Engineer: The target is an Mth938-like domain-containing protein from Methylophaga: MKLSEEAVFEFNQIHSYDEQSVTVRQKNTQILKSYDLGFVLTPNQIIENIDVTNIQNLSADTLSALKALAPEVIIFATEAGLSFPLINMAKYFNEQGIGTEFMTLSSACHTYNLLLAEERSVVLLISP

The starting design is a 64-residue minibinder: DKAEKRWASSIARQVLRATKGNREEAKRLAREYAAEFKEEYPGLLEATEEFIDEYLRKGVDFSQ

Where do they meet?

Analyst: The site covers the target's helical stretch from Phe84 to Glu95, the loop bearing Leu82, and the strand from Gly99 to Met103. The binder's first helix spans the helical stretch and the strand, while its second lies against Leu82, Phe84, Ile87 and Lys91. All structures and binding effects here are computed, not measured.

Engineer: Each trial modifies the incumbent, the best design so far. In which direction does Arg6→Pro push binding?

Analyst: Sharply downward, by prediction. Arg6, in the first helix, rests against the target's Asn94 and Gly97 and hydrogen-bonds to the Asn94 backbone. The variant has no reliable pose. Proline lacks a backbone NH and probably distorts the helix.

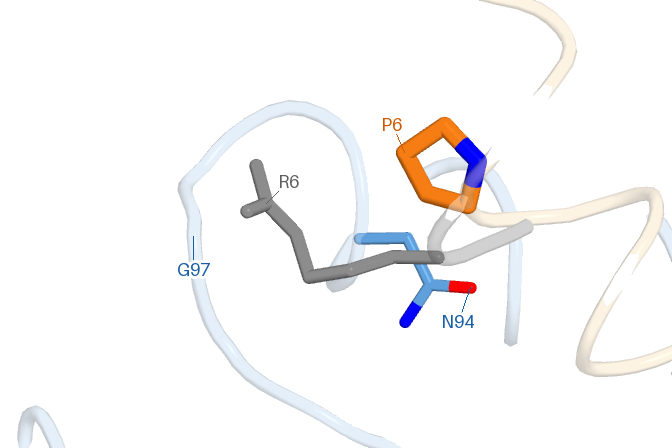
Arg6→Pro near the target's Asn94 and Gly97, with the old side chain gray, the new one orange and target residues blue. Here and below, any dashes link polar atoms that lie close in one sampled model; the discussion ignores those that don't recur across predictions.

Engineer: Should Tyr33→Trp be avoided?

Analyst: Yes, predicted binding drops. Tyr33, in the second helix, nestles against the target's Leu82, Ser83, Phe84 and Ile87. With tryptophan the placement becomes uncertain, perhaps because the larger ring does not fit.

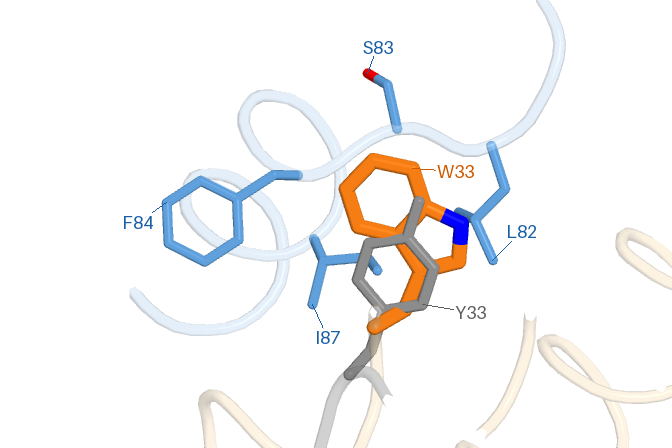
Tyr33→Trp beside the target's Leu82, Ser83, Phe84 and Ile87.

Engineer: Is the variant combining Arg17→Phe and Tyr33→Phe a poorer binder than the incumbent?

Analyst: Yes, it is predicted to be poorer. Arg17, in the first helix, touches the target's Met103 and hydrogen-bonds to the Thr78 backbone. Phenylalanine cannot make that bond, and at position 33 it removes a hydroxyl. No dependable pose emerges, and either replacement could be responsible.

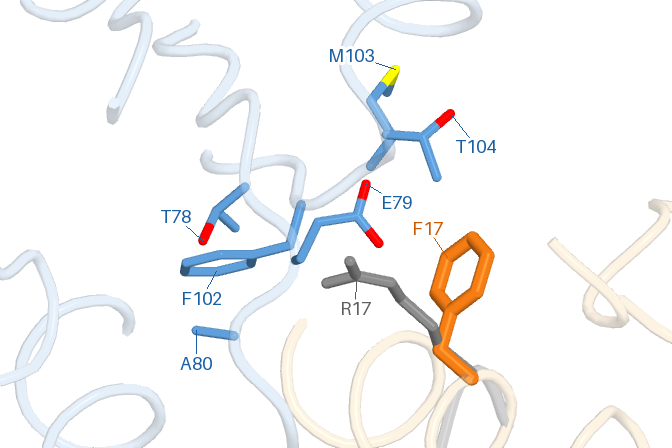
Arg17→Phe, laid onto the earlier design's pose, near the target's Thr78, Phe102 and Met103.

Engineer: Quick question: does Trp7→Ser improve binding?

Analyst: No, modelled binding is far worse. Trp7 lies across the target's Ile87, Ala90 and Lys91 and hydrogen-bonds to the Ile87 backbone. The serine variant cannot be placed with confidence, which suggests that the big ring anchors the first helix.

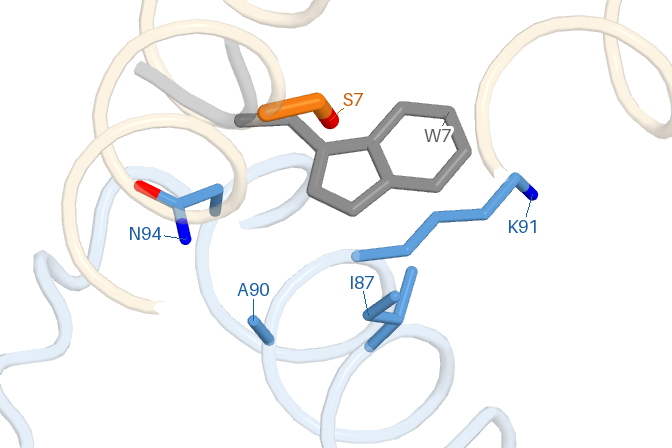
Trp7→Ser, laid onto the earlier design's pose, by the target's Ile87, Ala90 and Lys91.

Engineer: Which way does Gln14→Met move binding?

Analyst: Strongly upward in the predictions. Gln14, in the first helix, touches the target's Leu82 and Phe102. Methionine keeps those contacts and adds Leu86 and Ile87, while the binder's Glu36 now meets Phe84. A flexible, nonpolar chain probably suits this greasy patch better than an amide. Met14 joins the incumbent.

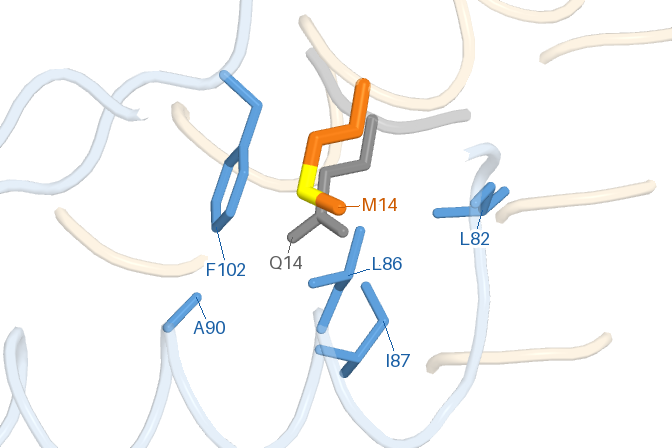
Gln14→Met among the target's Leu82, Leu86, Ile87 and Phe102.

Engineer: Is Phe37→Tyr one to avoid?

Analyst: No, it boosts predicted binding. Phe37, in the second helix, contacts the target's Ile87, Asn88 and Lys91. Tyrosine also reaches Phe84 and hydrogen-bonds to Asn88, so the hydroxyl seems to find a partner without costing any packing. The binder's Arg17 also gains a bond to the Ala80 backbone. Tyr37 is carried forward.

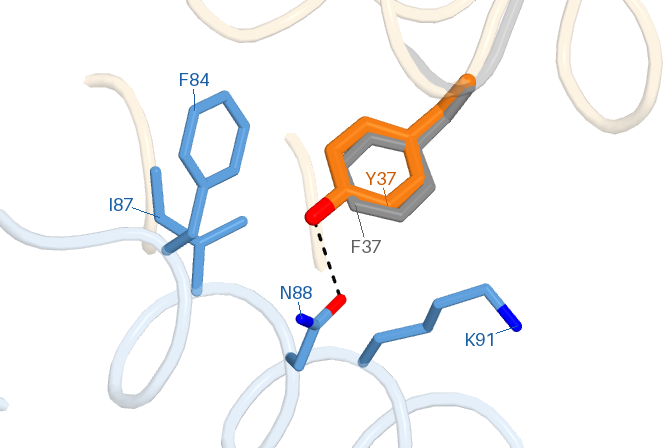
Phe37→Tyr next to the target's Phe84, Ile87, Asn88 and Lys91.

Engineer: Do Trp7→Phe and Tyr37→Leu together make a poorer binder?

Analyst: Yes, a poorer one by prediction. Phe7 still covers the target's Ile87, Ala90 and Lys91 but loses the backbone bond and a contact with Asn94. Leu37 reaches only Lys91. The binder's Ser10 gains a bond to Asn94, apparently too little to compensate. Both smaller side chains shed contacts, so neither can be singled out.

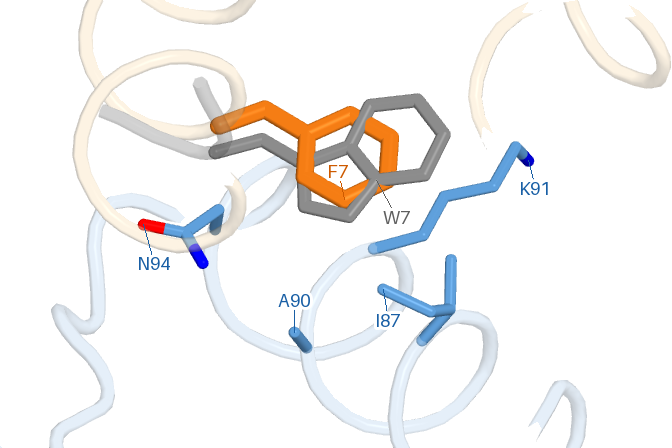
Trp7→Phe against the target's Ile87, Ala90, Lys91 and Asn94.

Engineer: Does pairing Arg6→Leu with Val15→Ile improve binding?

Analyst: Yes, computed binding goes up. Leu6 keeps arginine's contacts with the target's Asn94, Gly97 and Gly99, without the hydrogen bond. Further along the first helix, Ile15 settles against Leu82, which valine only grazes.

Nearby, the binder's Ser10 trades a bond to the Thr100 backbone for one to Asn94, Arg13 bonds to that backbone, and Tyr41 bonds to Lys91. Met14 slips off Leu82, and Tyr37 off Lys91. The credit cannot be divided, and both replacements enter the incumbent.

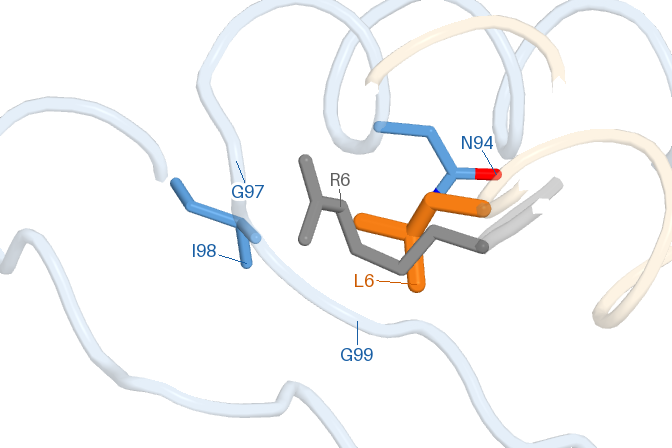
Arg6→Leu over the target's Asn94, Gly97, Ile98 and Gly99.

Engineer: Where does Arg17→Lys push binding?

Analyst: Nowhere; predicted binding stays about level. Arg17 now lies against the target's Phe102 and Met103 and hydrogen-bonds to the Phe102 backbone. Lysine only brushes them and Thr104, while the binder's Ala18 picks up Leu82. That bond appears dispensable, at least with another flexible, positive side chain. Arg17 stays.

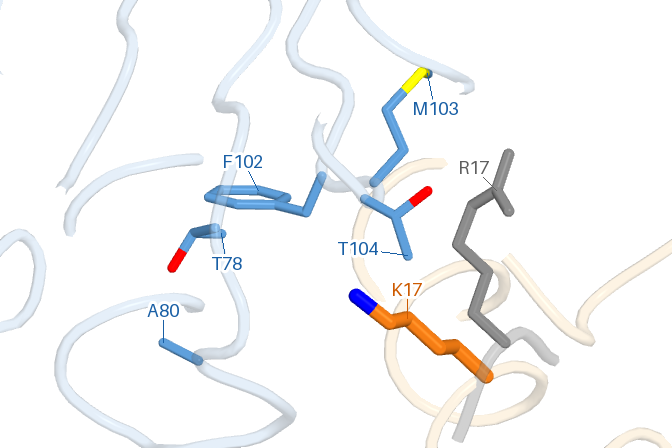
Arg17→Lys near the target's Phe102, Met103 and Thr104.

Engineer: Should the combination of Ile15→Trp and Tyr37→Phe be avoided?

Analyst: Yes, predicted binding falls steeply. Trp15 reaches the target's Ile87 as well as Leu82, but the binder's Ile11 loses Ile87 and Tyr33 loses Ser83. Phe37 touches only Lys91, giving up Phe84, Ile87 and the Asn88 bond. The binder's Met14 and Ala18 do gain Leu82. Tryptophan may crowd its neighbours, but the hydroxyl already looks useful at position 37, so both could contribute.

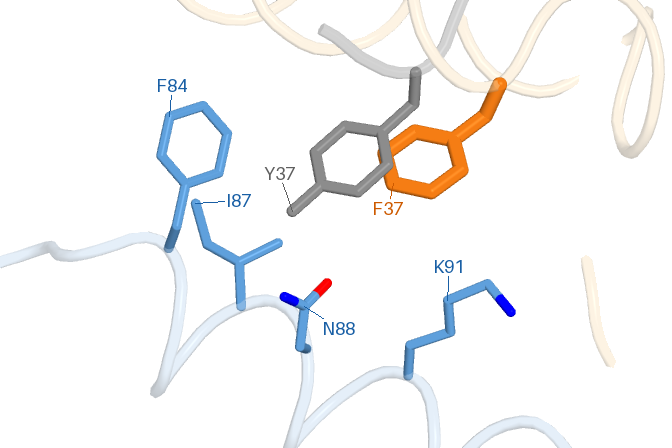
Tyr37→Phe beside the target's Phe84, Ile87, Asn88 and Lys91.

Engineer: Is the Lys2→Arg variant a poorer binder than the incumbent?

Analyst: No, it is predicted to be about equivalent. At the start of the first helix, neither side chain makes lasting contact with the target, and the charge is unchanged. Lys2 remains.

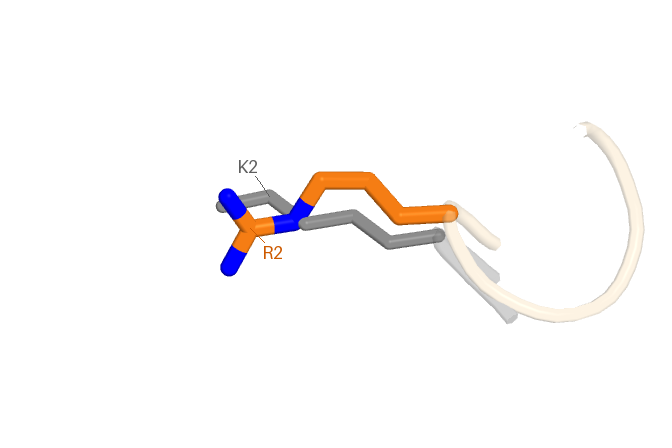
Lys2→Arg, with no target residue close enough to be drawn.

Engineer: Does Leu6→Met help binding?

Analyst: No, modelled binding stays about the same. Methionine keeps the target's Asn94 and Gly97 but loses Gly99. Glycines have no side chain to enclose a partner, so this surface may be undemanding about shape. The incumbent keeps Leu6.

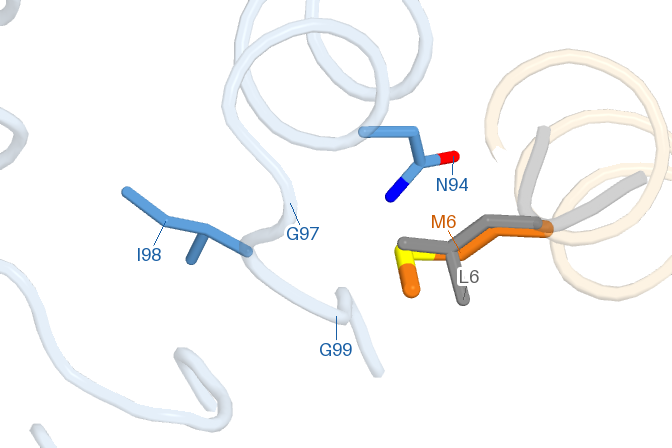
Leu6→Met over the target's Asn94, Gly97, Ile98 and Gly99.

Engineer: In which direction does Arg17→Tyr take binding?

Analyst: Far downward, according to the predictions. Tyrosine only skims the target's Phe102, losing Met103 and the backbone bond. The binder's Arg13 loses its bond to the Thr100 backbone and Leu29 leaves Leu82, despite new contacts near the start of the first helix. Since lysine is tolerated with little contact, the likelier problem is the rigid ring or the missing charge.

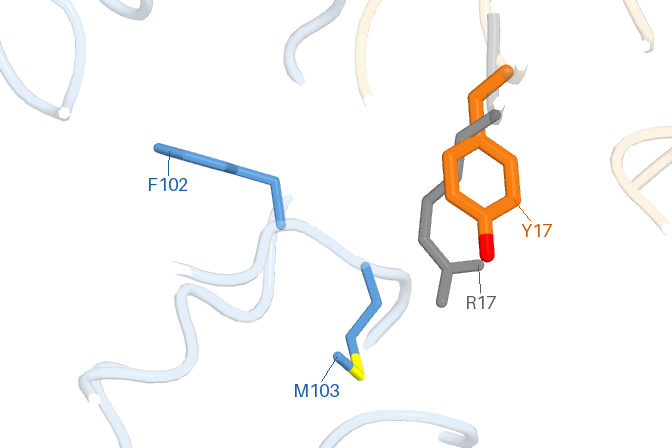
Arg17→Tyr near the target's Phe102 and Met103.

Engineer: Should Gln64→Ser be avoided?

Analyst: Not necessarily; it is neutral in the predictions. Gln64, at the binder's tail end, grazes the target's Ser107, and serine is similarly loose against Met103, Thr104 and Ser107. Such glancing contacts probably add little. Gln64 stays.

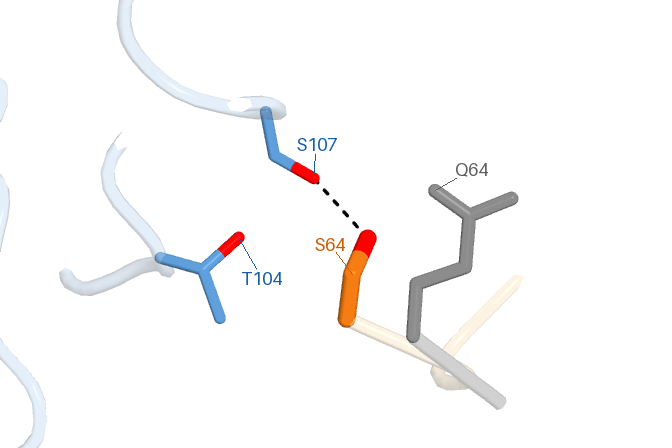
Gln64→Ser near the target's Thr104 and Ser107.

Engineer: Does Ile15→Lys give a poorer binder?

Analyst: Yes, a much poorer one is predicted. Ile15 sits against the target's Leu82, and the lysine variant has no trustworthy pose. Placing a charge in this nonpolar cluster is probably costly.

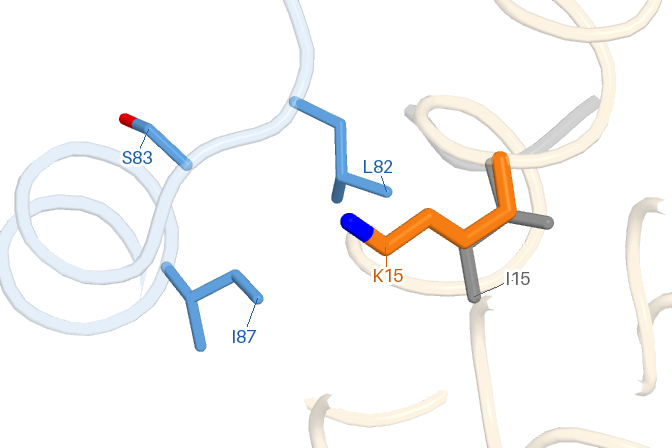
Ile15→Lys, laid onto the earlier design's pose, by the target's Leu82, Ser83 and Ile87.

Engineer: Does Leu6→Phe make the binder bind better?

Analyst: No, expected binding hardly changes. The ring keeps leucine's contacts and adds the target's Ile98. The binder's Met14 regains Leu82, while Trp7 loses Asn94. As with methionine, this spot seems to accept another nonpolar shape without rewarding it, so Leu6 stays.

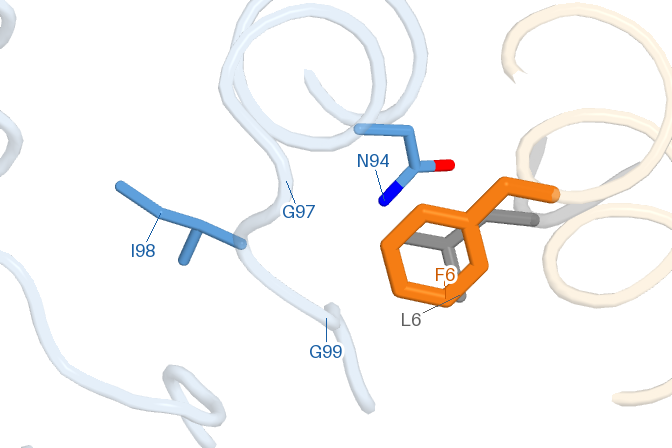
Leu6→Phe over the target's Asn94, Gly97, Ile98 and Gly99.

Engineer: Which design is best overall?

Analyst: The one carrying Arg6→Leu, Gln14→Met, Val15→Ile and Phe37→Tyr. It has a confidently modelled interface and is predicted to bind far better than the start. Its sequence is: DKAEKLWASSIARMILRATKGNREEAKRLAREYAAEYKEEYPGLLEATEEFIDEYLRKGVDFSQ

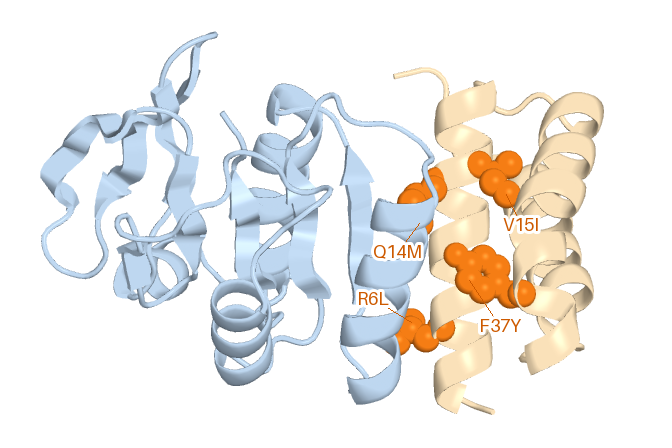
The final complex, with the target pale blue, the binder pale orange and the side chains that differ from the start as orange spheres.

Engineer: What does this target want from a binder?

Analyst: The predictions favor nonpolar cover for the target's Leu82, Phe84, Leu86, Ile87 and Phe102. On the binder, that means flexible methionine at 14, a compact hydrophobe such as isoleucine at 15, and tyrosine at 33. They also favor aromatics that can hydrogen-bond: Trp7 to the target's Ile87 backbone and Tyr37 to its Asn88.

Along the target's strand, they favor arginine or lysine at binder position 17. The binder's Ser10 bonds to Asn94 and Thr100, and its Arg13 forms a salt bridge with Glu101, though neither is varied. Position 6 takes leucine, methionine or phenylalanine, and the conservative replacements at 2 and 64 matter little.

They argue against proline at 6, serine at 7, lysine at 15, tyrosine at 17 and tryptophan at 33. Phenylalanine at 7, 17 or 33, tryptophan at 15 and leucine at 37 are also suspect, but each appears only alongside another replacement.